Interviewer: We start with a nanobody against a DinB-like domain-containing protein from the FCB group of bacteria.

The target is: MTAKLEHLALFSGKIRDSSPKRFEQVPDGQENIRLLPDAMSMADLLVHLIQSDKVLFSILKTKHIPENRGQPQLAKTIERAEYDPLHHEFRQRKGMGHQFIVGLSEEQLQTNITSKRMGGLTTMPLLEALYGFLDHEIHHRSKLALYLNHLSI

The starting nanobody is: QVQLVESGGGLVQPGGSLRLSCAASGFIYRLDAMGWYRQAPGKQRELVARFDFFGITDYADSVKGRFTISGDNAKNTVYLQMNSLKPEDTAVYYCNAARFTSPNIYDTEDYWGQGTQVTVSS

Co-folded model of the target and the binder:
Amino acid sequence: MTAKLEHLALFSGKIRDSSPKRFEQVPDGQENIRLLPDAMSMADLLVHLIQSDKVLFSILKTKHIPENRGQPQLAKTIERAEYDPLHHEFRQRKGMGHQFIVGLSEEQLQTNITSKRMGGLTTMPLLEALYGFLDHEIHHRSKLALYLNHLSI
Amino acid sequence: QVQLVESGGGLVQPGGSLRLSCAASGFIYRLDAMGWYRQAPGKQRELVARFDFFGITDYADSVKGRFTISGDNAKNTVYLQMNSLKPEDTAVYYCNAARFTSPNIYDTEDYWGQGTQVTVSS
Repeated sequence: MTAKLEHLALFSGKIRDSSPKRFEQVPDGQENIRLLPDAMSMADLLVHLIQSDKVLFSILKTKHIPENRGQPQLAKTIERAEYDPLHHEFRQRKGMGHQFIVGLSEEQLQTNITSKRMGGLTTMPLLEALYGFLDHEIHHRSKLALYLNHLSI
Repeated sequence: QVQLVESGGGLVQPGGSLRLSCAASGFIYRLDAMGWYRQAPGKQRELVARFDFFGITDYADSVKGRFTISGDNAKNTVYLQMNSLKPEDTAVYYCNAARFTSPNIYDTEDYWGQGTQVTVSS
């Protein structure tokens, strides 16, 4: 296993282990509050991160990150009875995503992946794309941290 | 859990068209793919059409160019538009939904509808 894969696996594993623990801290009854009218709620963030992870299992086959990668169904209220199963699904997908990453070969990390955004097509190695997914998860869970601070948690 | 309800089957003449619908309900957030299978009497169930939520569609060779699978994410519904129907298309059509259980997209937890009969005869 190369140093690049070891570093990716270690860092990704830490993030994938910690993100579900942060979402566990969401208080009953607060799942759908919005700090701004157009902001994602804590439940919306959870659904969004589940949808983003779905891309990982097909990315070696498609070699593509879709522009509309399963945009969350905003304006839907997620009650606690649905939130708890969503949190469980998120934890399971973090585990499956980790198994995907640790199973990668050095050759697969060099696979060219395309992504379309802002009127342009970008090509990058899978390794870079995977760090992009980590950046995306950290970005959104920092919004969760803001919500939890607002609620004195 | 996930429930699938099919509709739109029936009797049609050769060369005719039908549109099948499948509505998913329950805990749909776990679904990664949906599709249609069919089973004629005395035959094994076979894939007709499938799409995953990553934008890949797959069709059996026998239906390419005649059948189109599509989805309505707002209604959690998939459709199978069946054109130029032949007697060989006569079967019970089953809606399928799949949750991937490993990075191997063929390792799935599957959910099935009850089936809807399609009969193509003169």

How does it sit?

Designer: Numbering each chain sequentially, without an antibody scheme, CDR1 lies against target K54 and the helix carrying L86, E89 and R93. CDR2 covers target K54 to T62, and CDR3 reaches target F57 and E89. These structures, and every change in binding, come from computation rather than measurement.

Interviewer: With that as the reference, take F27I, F100T and P103V. Binder F27 rests on target P85, L86 and E89, and the other two on target F57. Is affinity likely to rise or fall?

Designer: Likely to fall, and the design has no reliable pose. It may lose nonpolar packing, but no single swap can be blamed.

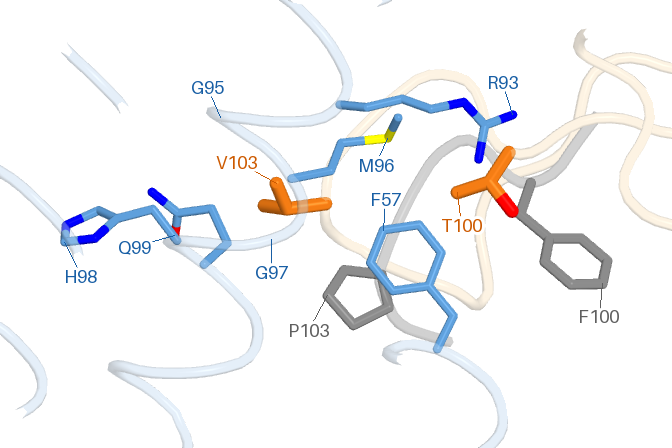
P103V and F100T overlaid on the reference pose near target F57 and M96, with old side chains gray, new ones orange and target residues blue. Throughout, dashed lines are the polar contacts of just the one model drawn; the text counts only contacts that most of the models share.

Interviewer: Binder L31 makes a backbone hydrogen bond to target K54, while S102 grazes target F57 and M96. Should L31F with S102H keep, gain or lose binding?

Designer: It is expected to lose binding. Both side chains grow, so crowding is possible, though the placement is too uncertain to tell.

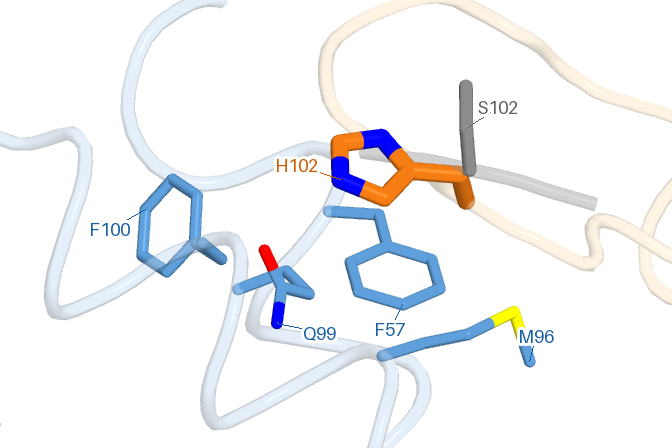
S102H overlaid on the reference pose near target F57 and M96.

Interviewer: Binder T101 only brushes target M96. Is binding impaired by T101F?

Designer: Yes, in the prediction, and no dependable pose emerges. Phenylalanine often packs well against methionine, but this loop position may lack room for a ring.

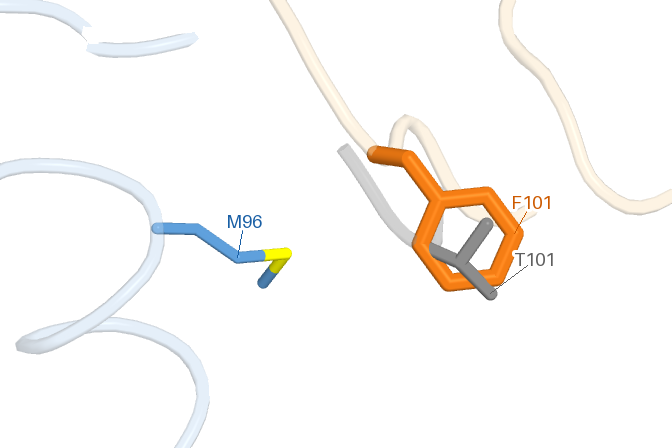
T101F beside target M96.

Interviewer: Binder P103 nestles against target F57, Q99 and F100. Does P103W tighten or loosen the modelled complex?

Designer: It loosens it, leaving the new contacts unclear. Proline is compact and restricts the backbone, so tryptophan may disturb both the fit and the loop's shape.

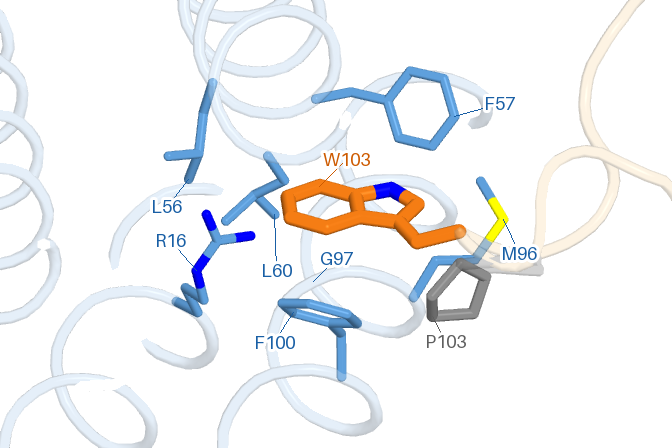
P103W among target F57, L60, M96 and F100.

Interviewer: Binder Y29 lies against target V47 and L86, with hydrogen bonds to target K76 and, through the backbone, K54. Is binding preserved with Y29D?

Designer: No, predicted binding is reduced, with no settled pose. A short, charged aspartate probably cannot cover the hydrophobic patch as the ring does.

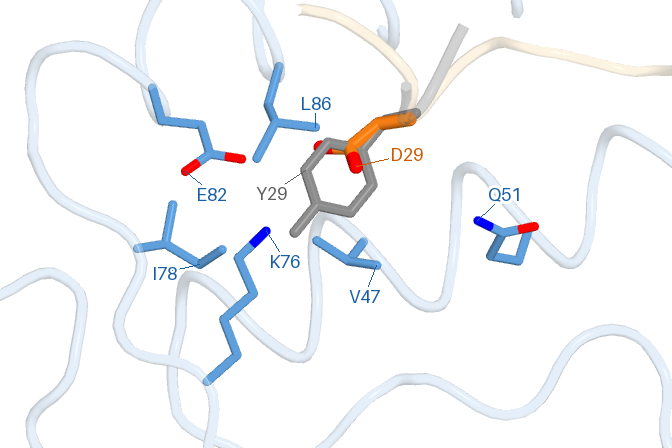
Y29D overlaid on the reference pose near target V47, K76 and L86.

Interviewer: Binder R99 forms a salt bridge with target E89 and a hydrogen bond with Q92, close to the target's like-charged R93. How would you classify R99A?

Designer: As affinity-reducing in the model, which cannot place it reliably. Losing those polar bonds probably outweighs any relief from repulsion.

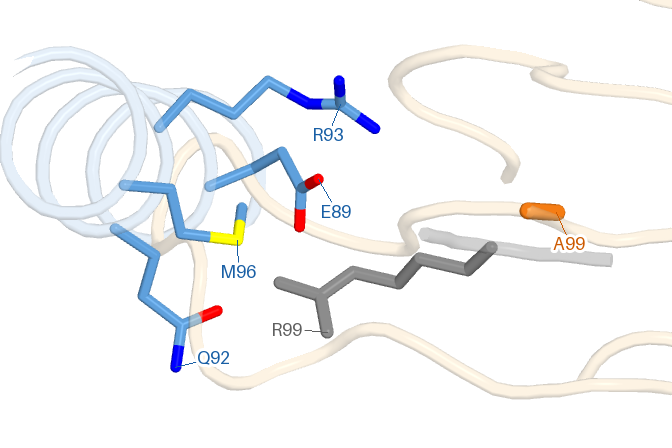
R99A overlaid on the reference pose near target E89, Q92 and R93.

Interviewer: Binder I56, in CDR2, leans on target K61 and T62. Is I56N likely to gain or lose affinity?

Designer: Likely to gain, and it becomes the reference. N56 only skims target S58 and T62, but binder F54 now meets target R69, and binder I105 meets target K61. Asparagine may suit this polar edge and let the surrounding loops settle.

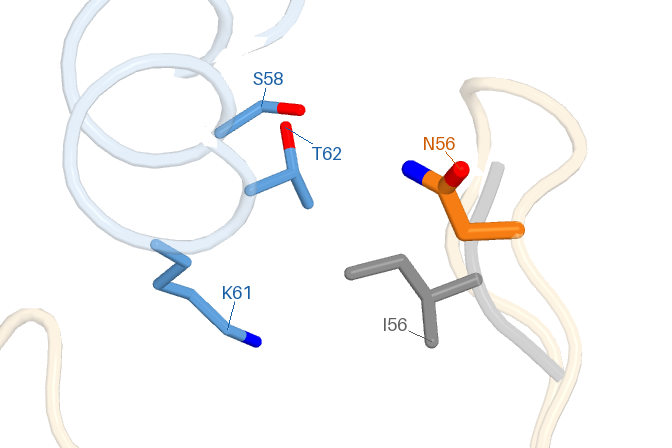
I56N beside target S58, K61 and T62.

Interviewer: Binder D32 has a salt bridge to target R93. What is expected of binding with D32W?

Designer: A large predicted loss, without a trustworthy pose. Tryptophan removes the negative charge facing that arginine and adds bulk, and either could hurt.

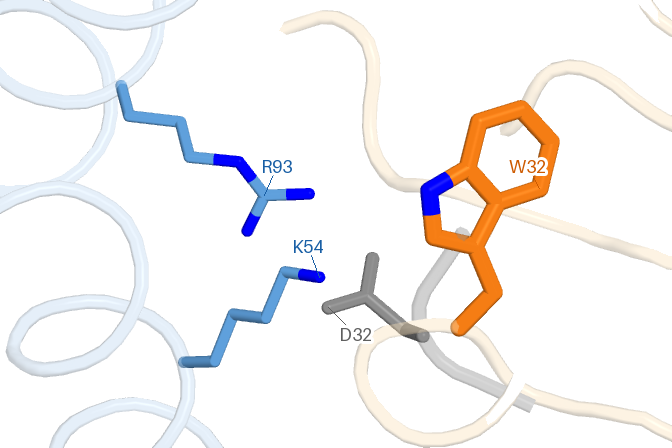
D32W overlaid on the reference pose near target K54 and R93.

Interviewer: Binder R30 now pairs with target E89 and has a backbone hydrogen bond to target R93. Binder L31 and T101 still meet target K54 and M96. Do R30Y, L31Q and T101W together impair binding?

Designer: Yes, severely, in the model, and the pose is unresolved. Tryptophan may crowd the loop, as suspected for T101F, but the CDR1 swaps could also contribute.

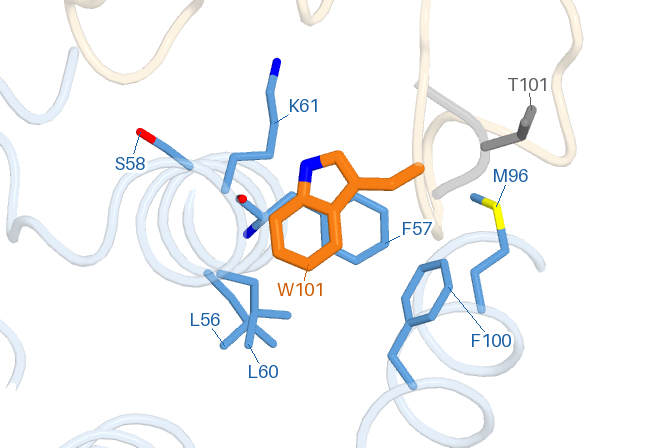
T101W overlaid on the reference pose near target F57, K61 and M96.

Interviewer: R30Y with D32Q replaces binder residues that pair with target E89 and R93, respectively. Is the modelled complex tighter or looser?

Designer: Much looser, with no clear placement. As with D32W, losing the acid opposite target R93 is a plausible cause, though the tyrosine's share is unknown.

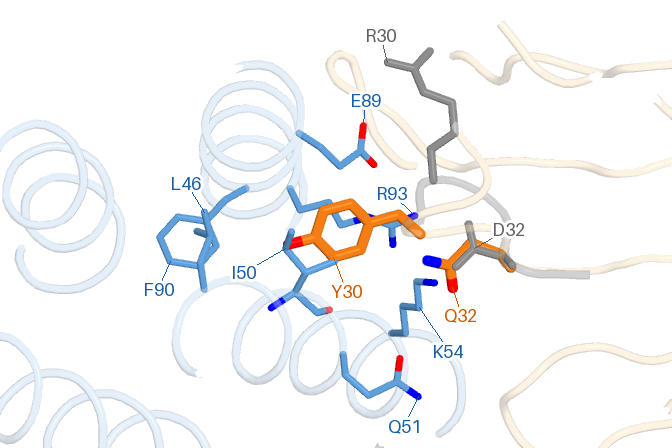
R30Y and D32Q overlaid on the reference pose near target K54, E89 and R93.

Interviewer: Binder R99 still bonds to target E89 and Q92. Does R99S preserve binding?

Designer: No, computed binding drops sharply and the pose is uncertain. Serine is polar but, like alanine, short and uncharged, which suggests that arginine's reach and charge matter.

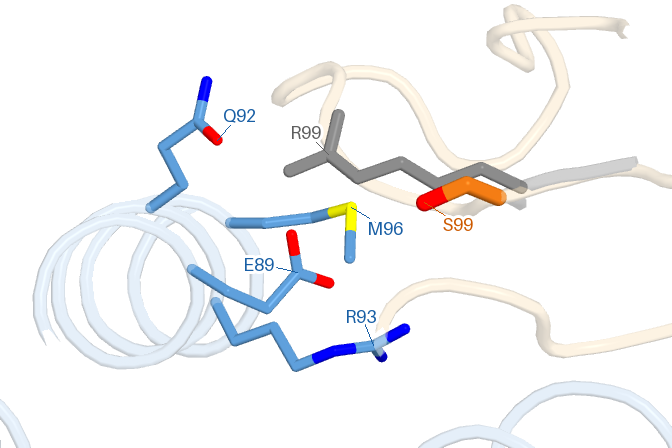
R99S near target E89, Q92 and R93.

Interviewer: Binder F100 sits against target F57. Is F100S affinity-enhancing, affinity-reducing or neutral?

Designer: Strongly affinity-reducing, by prediction. No firm contacts can be assigned, but a polar hydroxyl may be a poor neighbour for the target's ring.

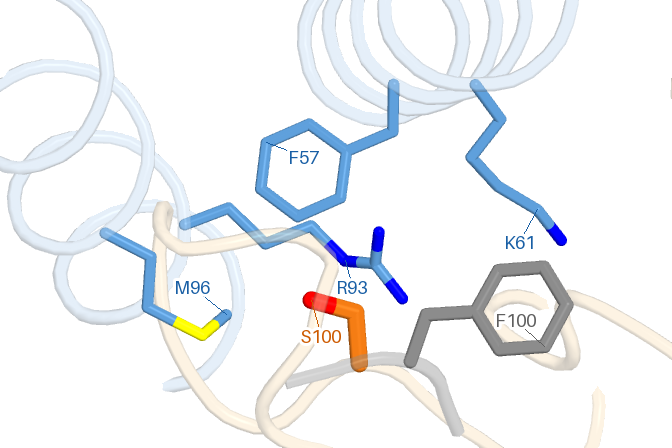
F100S overlaid on the reference pose near target F57, K61 and M96.

Interviewer: Consider N56D with F100Y, changing the light contact with target S58 and T62 and the packing against target F57. Is a gain or a loss of affinity likelier?

Designer: A large loss is predicted, with no convincing pose. A hydroxyl at binder position 100 may again be unwelcome, but the new charge at 56 could matter too.

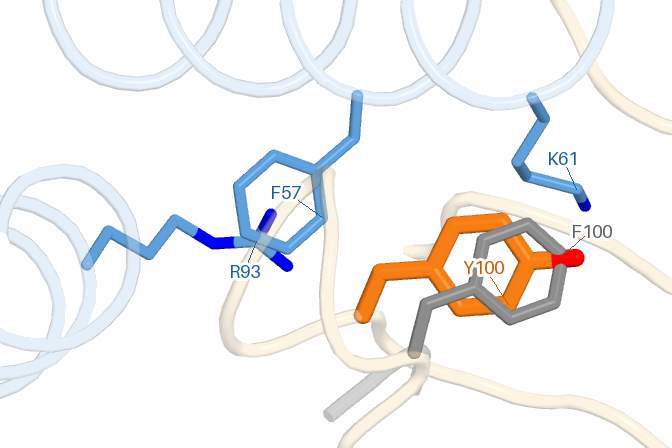
F100Y overlaid on the reference pose near target F57, K61 and R93.

Interviewer: Binder F27 covers target P85, L86 and E89, and binder F54 covers target K54, V55, S58, P66 and R69. Would F27I with F54W keep, gain or lose binding?

Designer: It is expected to lose a great deal, and its position is undetermined. Both replacements are hydrophobic, so shape probably matters at one site or both.

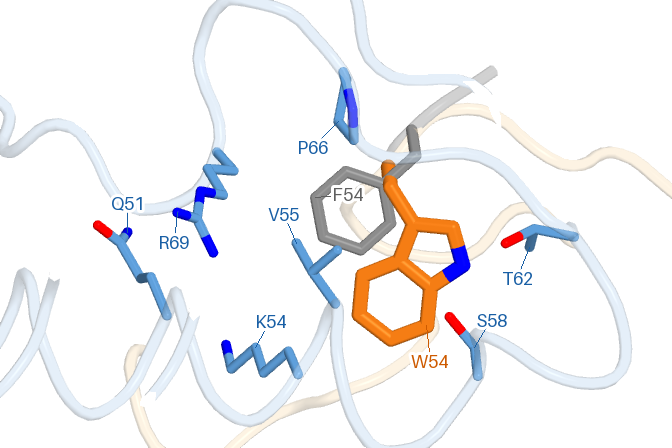
F54W among target K54, V55, S58, P66 and R69.

Interviewer: Binder R30 has its salt bridge to target E89 and backbone bond to target R93. Is binding impaired by R30S?

Designer: Not at all; predicted binding is enhanced, and the reference now carries I56N and R30S. The backbone bond stays, while the salt bridge goes, as does the packing of binder F54 on target S58 and binder I105 on target K61. Those losses don't explain the gain, though a small neutral residue may sit more easily near target R93.

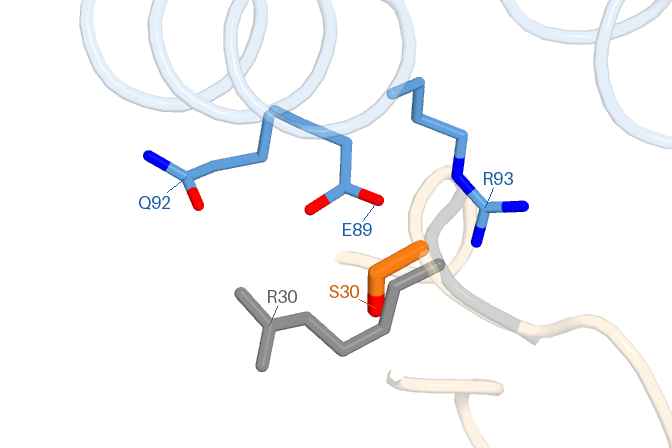
R30S near target E89, Q92 and R93.

Interviewer: Binder I28 grazes target K54, and binder L31 has its backbone bond to that lysine. In the model, do I28V and L31I tighten or loosen the complex?

Designer: They tighten the modelled complex, and both join the reference. V28 has no lasting target contact, and I31 keeps the bond. The contacts offer no explanation; perhaps CDR1 holds its shape better.

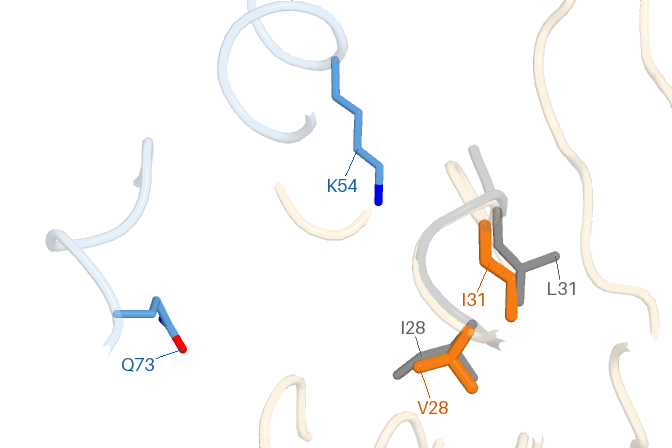
L31I and I28V with target K54 and Q73.

Interviewer: Binder F100 now only brushes target F57, K61 and M96. Binder T101 skims target F57 and M96, and binder E109 has no stable contact. How do you classify F100A, T101V and E109D together?

Designer: As affinity-enhancing in the prediction, so all three are kept. A100 packs against target F57, V101 keeps the light contacts, and D109 still has no steady partner. No swap earns sole credit, but a ring at binder position 100 appears dispensable here, and small nonpolar residues may suit this patch.

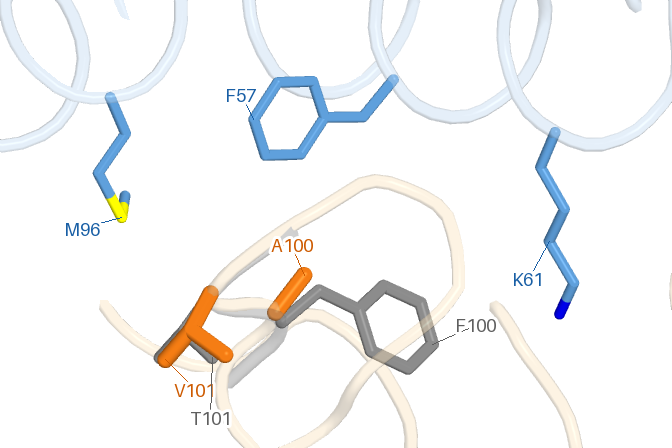
F100A and T101V near target F57, K61 and M96.

Interviewer: Which design is best overall?

Designer: The one carrying I28V, R30S, L31I, I56N, F100A, T101V and E109D. It is predicted to bind far better than the start, with a confidently modelled interface.

Its sequence is: QVQLVESGGGLVQPGGSLRLSCAASGFVYSIDAMGWYRQAPGKQRELVARFDFFGNTDYADSVKGRFTISGDNAKNTVYLQMNSLKPEDTAVYYCNAARAVSPNIYDTDDYWGQGTQVTVSS

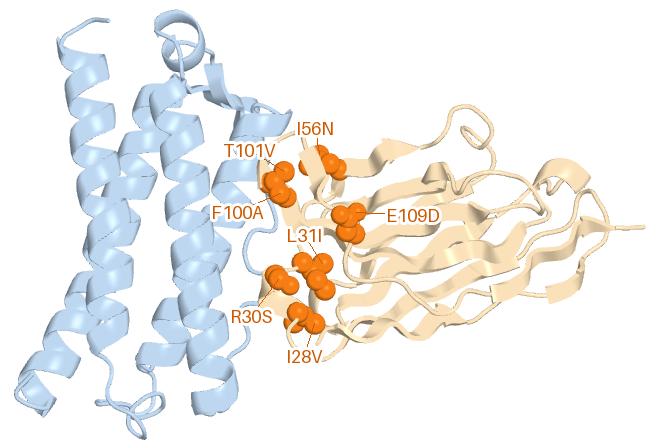
The final complex, with the target pale blue, the binder pale orange and side chains that differ from the start as orange spheres.

Interviewer: What does this target want from a binder?

Designer: The predictions favor aromatic rings at three sites: binder F27 on target P85 and L86, binder Y29 on target V47 and L86 with a hydrogen bond to target E82, and binder F54 on target V55, P66 and R69. Of these, only Y29 is swapped alone. They also favor two salt bridges, binder D32 to target R93 and binder R99 to target E89.

Around target F57, they favor compact nonpolar residues, the binder's A100, V101 and P103, with binder Y106 hydrogen-bonding to target K61. Small, neutral polar side chains suit binder positions 30 and 56. They argue against removing either of those two salt bridges, putting a hydroxyl at binder position 100, or adding large rings at 101 and 103.